Interviewer: What surface does this nanobody cover on its target, a CBM-cenC domain-containing protein from Mesorhizobium sp.?

Designer: A patch of strands and flanking loops, mixing hydrophobic and charged side chains. Every structure and outcome here is computed, with binding predicted by a model rather than measured.

Interviewer: The target sequence is: MRAALRTVLFSRGFGPELITNGTFDTDLTGWTDSDTGTGESTWSAGAMRLVGVDASNRARRSQVKTLVSGRTYRITFDYVASSGAASIAVGTAVGSASMVSISGPLGIGFFVASQTSVTITAMTGSGGGDVTFDNITLKEQL

The starting nanobody is: QVQLQESGGGLVQAGGSLRLSCAASGNIRGLKIMGWYRQAPGKEREFVAAIDLVGLTNYADSVKGRFTISRDNAKNTVYLQMNSLKPEDTAVYYCASGGGEYWGQGTQVTVSS

Predicted starting complex, target first:
């Protein structure tokens, strides 16, 4: 496969990156801390680490995006769960998964924006978890 | 702009061992989490193991206790040590990163009874 064709296959059909600070090179800036109870969301070795215990004690980080209602978007991420699980929830408020919920280990999923204000939440599951996220992306499917 | 190259596959008797390697090159600064996946003929690709930069790991239940993922950050290489191999482990093994954006070409592992 020639280099130009590879670029077309992987870059065509998607818009620009919409996530603020999805690579976590230095910190979690852009991701609002919404931890509940004893949940802990931290920066760890260039990644977002979420440690939660249960449904009342969740690690959660979120950001709000202005999208175009009716358009399709793709989320991708890298994911390691040393215990339990976590997900990327897309919805109308922090923790809402009304549009999609995507978990690892292979982090990829699609959703149609049901409104213009969309909240992206990384959060531990109701059974808890110790999970590391990196390279979180959000792009419109064109 | 990331290339992943698997090596170390081959034919091995049940109960044997193999060590797979995944060498990463190109713009690899953002590749902090690396994973191994496998696909047997007629089956969907399935997760095997993943590791982050500090050595946190996760394994599929079917390989826990038998496989070990590790990394050498100086060599930009991730390894999968596969012990106590079973015929059910026969598959093409792939390394991947970037939420599935980057995949190696795969290396065949065949476990004979």
């Amino acid at each position: 496969m020639r280099a130009a064709l590879r670029t077309v296959l992987f870059s065509r059909g998607f818009g620009p990156e919409l996530i603020t600070n999805g690579t976590f090179d230095t910190d979690l800036t852009g991701w609002t801390d919404s931890d509940t109870g004893t949940g802990e969301s931290t920066w760890s070795a260039g990644a977002m680490r979420l440690v939660g215990v249960d449904a009342s004690n969740r690690a959660r980080r979120s950001q709000v995006k202005t999208l175009v209602s009716g358009r399709t978007y793709r989320i991708t991420f890298d994911y390691v769960a040393s215990s339990g699980a976590a997900s990327i929830a897309v919805g109308t408020a922090v923790g809402s998964a009304s549009m999609v919920s995507i978990s690892g280990p292979l982090g990829i999923g699609f959703f149609v924006a049901s409104q213009t204000s969309v909240t992206i939440t990384a959060m531990t599951g109701s059974g808890g978890g110790d999970v590391t996220f990196d390279n979180i992306t959000l792009k419109e499917q064109l | 702009q990331v290339q992943l190259q698997e090596s170390g596959g081959g034919l091995v008797q049940a109960g044997g061992s193999l060590r797979l390697s995944c060498a990463a090159s190109g713009n690899i600064r953002g590749l902090k989490i690396m994973g191994w996946y496998r696909q047997a003929p007629g089956k969907e690709r399935e997760f095997v193991a993943a590791i982050d930069l500090v050595g946190l790991t996760n394994y599929a239940d079917s390989v826990k206790g038998r496989f070990t993922i590790s990394r050498d950050n100086a060599k930009n290489t991730v390894y999968l040590q596969m012990n106590s191999l079973k015929p059910e482990d026969t598959a093409v093994y792939y390394c991947a990163s970037g939420g599935g954006e980057y995949w190696g070409q795969g290396t065949q592992v065949t476990v004979s009874s």

Numbering runs sequentially along each chain, without an antibody scheme. The best design so far is the template for each mutant. What does I33H do?

Designer: The predicted effect is strongly negative. Binder Ile33, in CDR1, rests against target Asp78, Tyr79, Val80 and Thr132. With histidine, no reliable binding mode emerges, perhaps because a flat, polar ring suits that spot poorly.

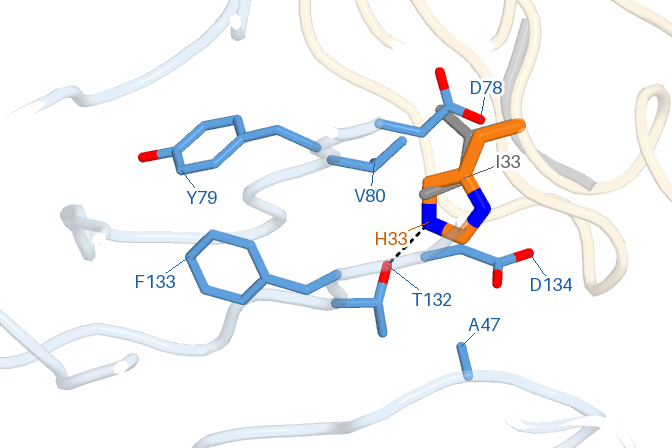
I33H beside target Asp78, Tyr79, Val80 and Thr132, with the old side chain gray, the new one orange and target residues blue. These views use one predicted model apiece and draw its polar contacts as dashes; the text follows the consensus of the predictions, so the two can differ.

Interviewer: And I33P?

Designer: It ranks far worse, and the binder's placement becomes uncertain. Proline has less reach and no backbone NH, so it may disturb both packing and loop shape.

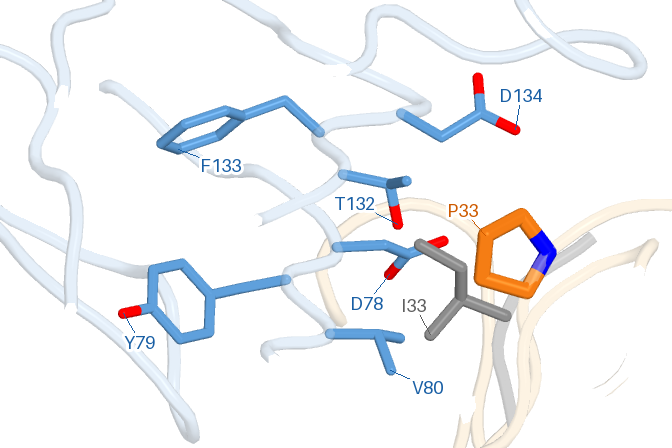
I33P near target Tyr79, Val80 and Thr132.

Interviewer: What about I33R?

Designer: The calculation heavily disfavors it. Arginine could in principle pair with target Asp78, but no convincing complex forms. A long, charged chain probably cannot replace isoleucine's compact packing.

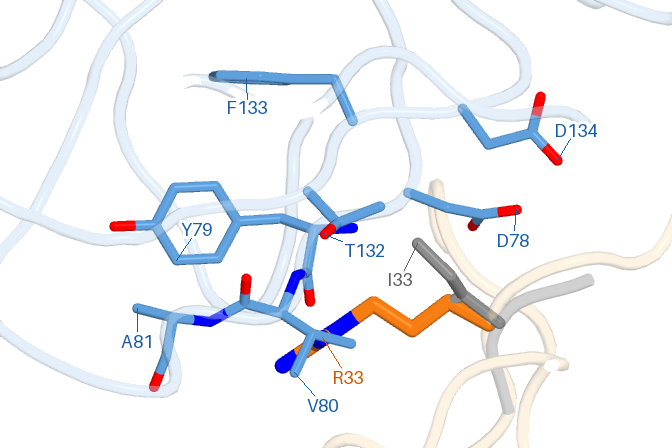
I33R laid onto the template's pose, near target Asp78, Val80 and Asp134.

Interviewer: How does I33L fare?

Designer: The modelled interaction gets much weaker, with no dependable pose. Leucine matches isoleucine in size and hydrophobicity but branches farther from the backbone, which suggests shape matters here.

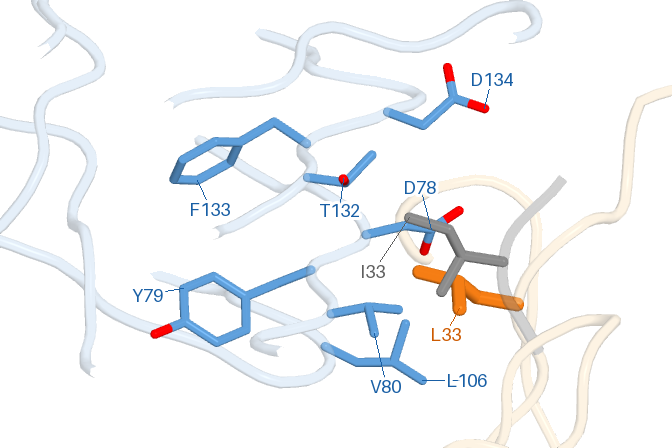
I33L beside target Tyr79, Val80 and Thr132.

Interviewer: And I33A?

Designer: This mutant also ranks far worse and has no trustworthy pose. A lone methyl presumably cannot fill the space against target Tyr79 and Val80.

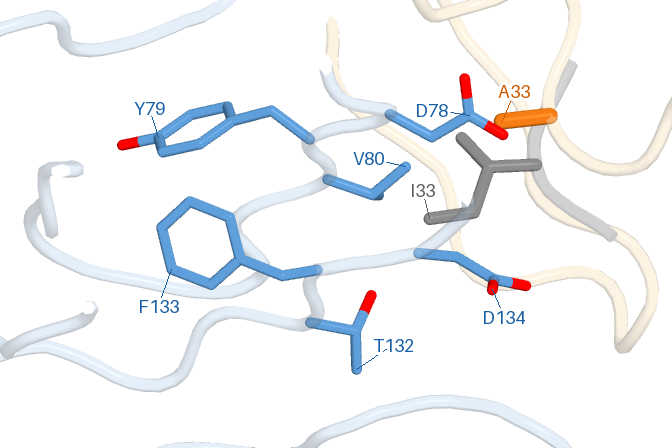
I33A near target Tyr79, Val80 and Thr132.

Interviewer: What happens with K32D?

Designer: Its predicted effect is sharply negative. Binder Lys32, in CDR1, forms salt bridges with target Asp25 and Asp134 and hydrogen bonds to the backbone of target Thr23 and Gly46. Aspartate likely meets repulsion there, and the docking becomes unreliable.

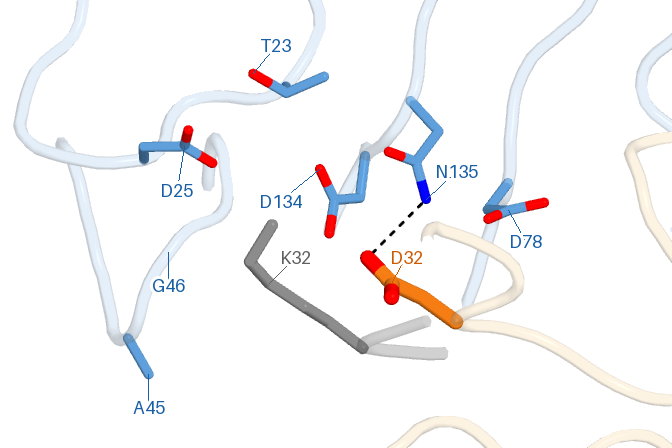
K32D with target Thr23, Asp25, Gly46 and Asp134.

Interviewer: And I28T?

Designer: The ranking is essentially unchanged. Neither residue keeps a lasting target contact from this CDR1 position, so the template retains isoleucine.

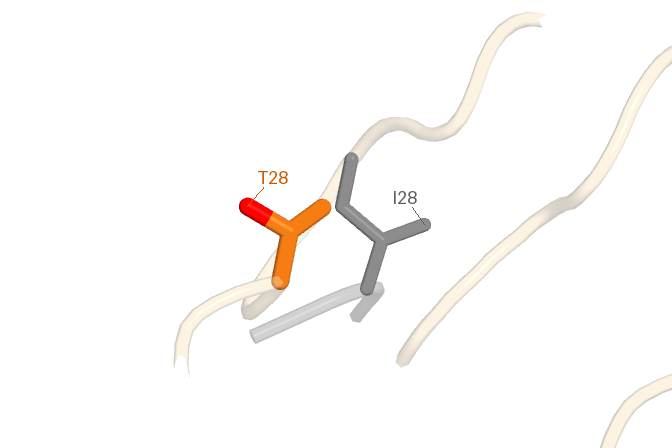
I28T, with no target residue close enough to draw.

Interviewer: How about I51L?

Designer: The predicted effect is neutral. Both side chains merely graze target Val80 from CDR2, so their branching seems unimportant. Isoleucine stays.

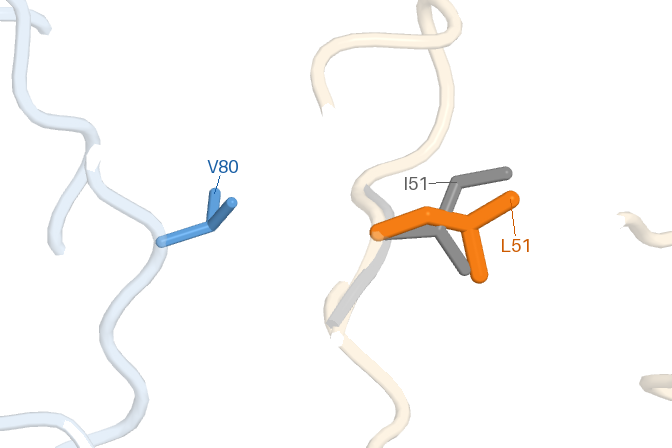
I51L beside target Val80.

Interviewer: What does K32I give?

Designer: A much weaker modelled interaction, without a clear binding mode. Isoleucine offers hydrocarbon but no salt bridges or side-chain hydrogen bonds. Together with K32D, this suggests the site needs lysine's positive tip, beyond simply avoiding negative charge.

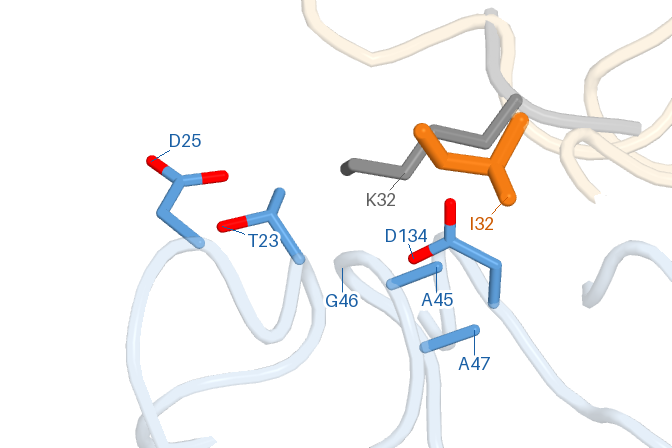
K32I near target Asp25, Gly46 and Asp134.

Interviewer: And I33F?

Designer: It is strongly disfavored by the calculation, and the pose is again unresolved. Phenylalanine is hydrophobic, but its ring may be too broad for the space isoleucine occupies.

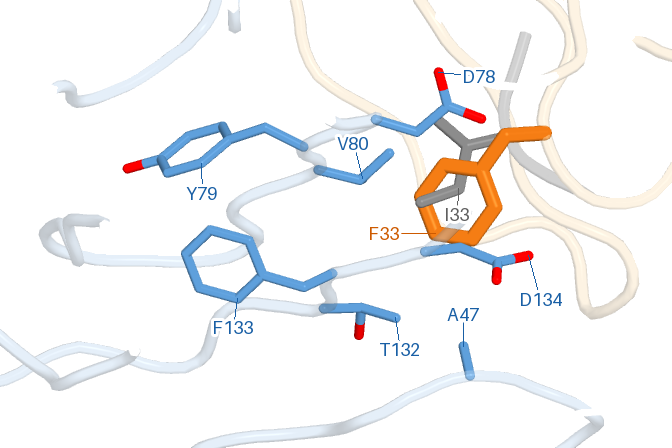
I33F beside target Tyr79, Val80 and Thr132.

Interviewer: What about I33T?

Designer: It ranks far worse, with no credible docking. Threonine keeps the branch near the backbone but is smaller and polar. The site seems to need isoleucine's shape, size and hydrophobicity together, so the starting design remains the template.

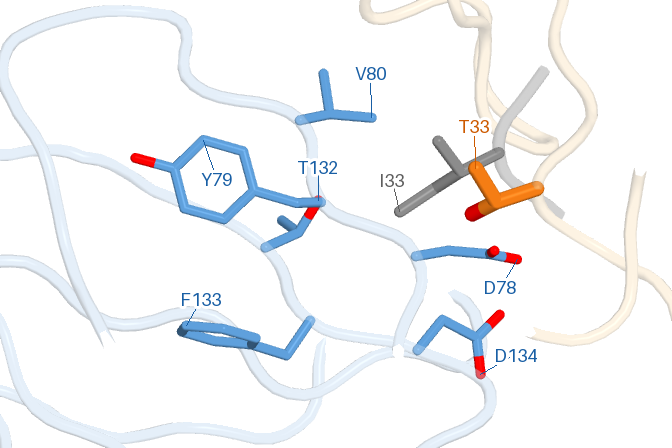
I33T near target Asp78, Val80 and Thr132.

Interviewer: How does D52F do?

Designer: The predicted effect is positive. Binder Asp52, in CDR2, only brushes target Val80 and Thr132, while phenylalanine lies against both, plus target Ala45 and Ala47. The gain could reflect that packing or the removal of a charge from a largely nonpolar patch. This becomes the template.

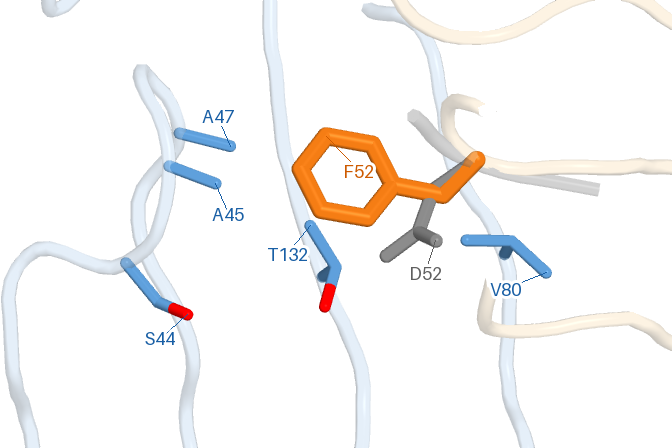
D52F with target Ala45, Ala47, Val80 and Thr132.

Interviewer: And G30R?

Designer: It ranks about level with the template. In CDR1, arginine preserves glycine's backbone hydrogen bond to target Asn135 and adds packing and a hydrogen bond with target Thr23. Those additions bring no predicted benefit, so glycine stays.

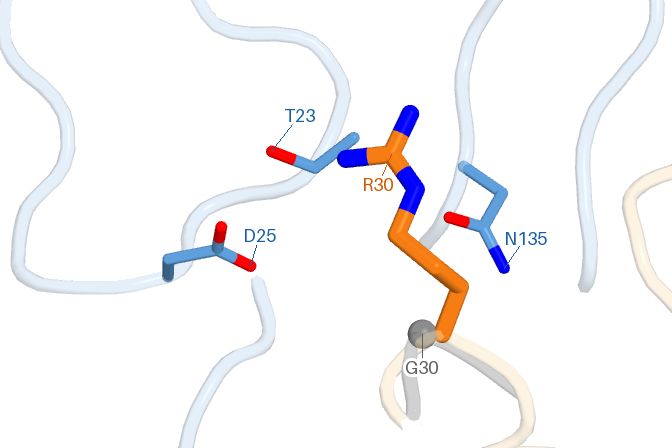
G30R beside target Thr23, Asp25 and Asn135.

Interviewer: What about F52Y?

Designer: The modelled interaction weakens greatly. Tyrosine still contacts target Ala47, Val80 and Thr132, and it trades packing on target Ala45 for hydrogen bonds to the backbone of target Ser44 and Ala45. The extra length may crowd the site, but the contacts don't explain so large a drop.

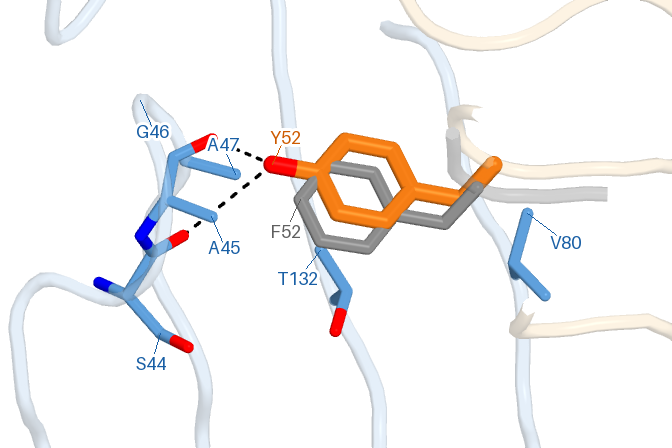
F52Y with target Ser44, Ala45, Ala47 and Val80.

Interviewer: And F52S?

Designer: The calculation favors it over phenylalanine. Serine gives up the ring's packing and hardly reaches target Val80. Elsewhere, binder Ile33 gains contact with target Phe133, and binder Leu56 with target Arg49. A small, uncharged residue may let its neighbors settle closer, and the earlier gain may have come from losing aspartate. Ser52 joins the template.

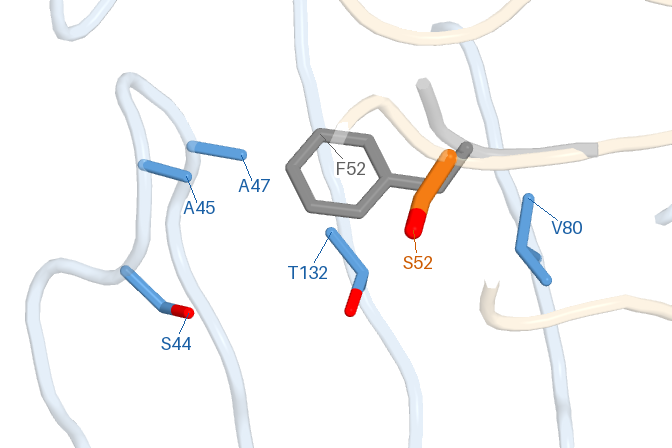
F52S near target Ala45, Val80 and Thr132.

Interviewer: What does G100L do?

Designer: The modelled interaction gets stronger. Binder Gly100, in CDR3, only skims target Asp78. Leucine makes a backbone hydrogen bond to it and nestles against target Leu106 and Gly107, while binder Glu101 gains salt bridges with target Arg74 and Lys139. The hydrophobic side chain plausibly anchors the loop. This mutation is carried forward.

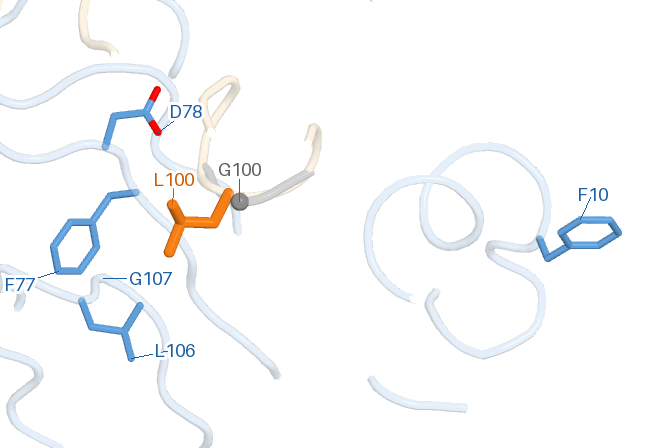
G100L with target Asp78, Leu106 and Gly107.

Interviewer: And L56I?

Designer: The predicted effect is negligible. Binder Leu56, in CDR2, touches target Arg49 and Ser82, and isoleucine keeps only the Ser82 contact. The Arg49 contact therefore looks dispensable, though the template keeps leucine.

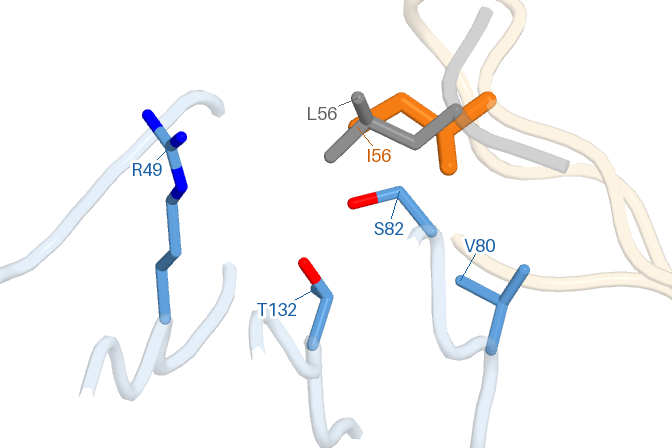
L56I near target Arg49 and Ser82.

Interviewer: How does G99F fare?

Designer: It ranks far worse. The backbone of binder Gly99, in CDR3, hydrogen bonds to target Thr76 and Asp78. Phenylalanine loses those bonds and leans on target Leu106. Binder Leu100 loses its Leu106 packing and its backbone bond to Asp78, and binder Lys32 loses a backbone bond to target Asp134. The ring probably pushes CDR3 off the target strand.

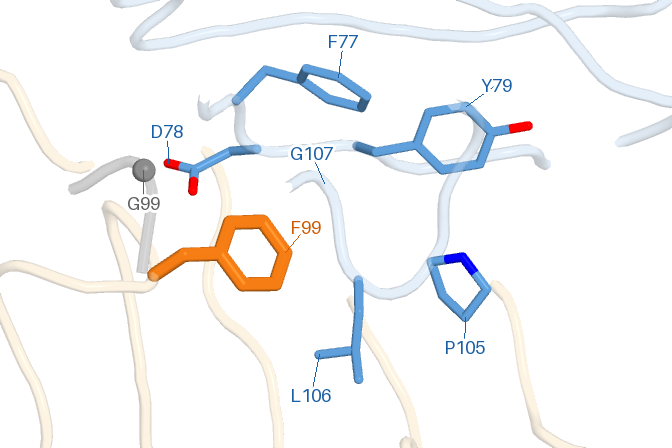
G99F, with the old binder laid onto the new pose, near target Asp78, Pro105 and Leu106.

Interviewer: Which design comes out on top?

Designer: The one carrying D52S/G100L, which ranks far better than the start and has a confidently predicted interface. Its sequence is: QVQLQESGGGLVQAGGSLRLSCAASGNIRGLKIMGWYRQAPGKEREFVAAISLVGLTNYADSVKGRFTISRDNAKNTVYLQMNSLKPEDTAVYYCASGGLEYWGQGTQVTVSS

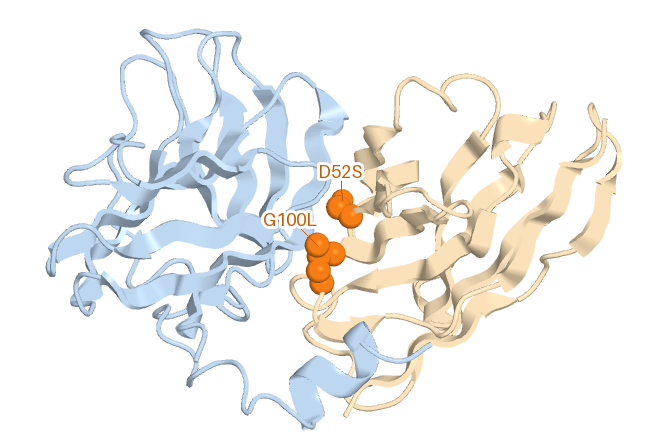
The whole final complex, with the target pale blue, the binder pale orange and the side chains that differ from the start as orange spheres.

Interviewer: So what does this target want from a binder?

Designer: The predictions favor two anchors in CDR1: Lys32, offering positive charge to the acidic patch around target Asp25, and Ile33, fitted against target Tyr79, Val80 and Thr132. Every replacement tried at either is heavily disfavored, even leucine for isoleucine.

In CDR3, they favor Gly99, whose backbone can lie close to target Thr76 and Asp78, followed by hydrophobic Leu100 against target Leu106. Binder Glu101 then reaches target Arg74 and Lys139, although its own contribution is untested. At binder position 52, small, neutral serine does best, while binder positions 28, 30, 51 and 56 tolerate the swaps tried.

The calculations argue against a bulky ring at binder position 99, aspartate or tyrosine at 52, and assuming that extra contacts mean stronger predicted binding.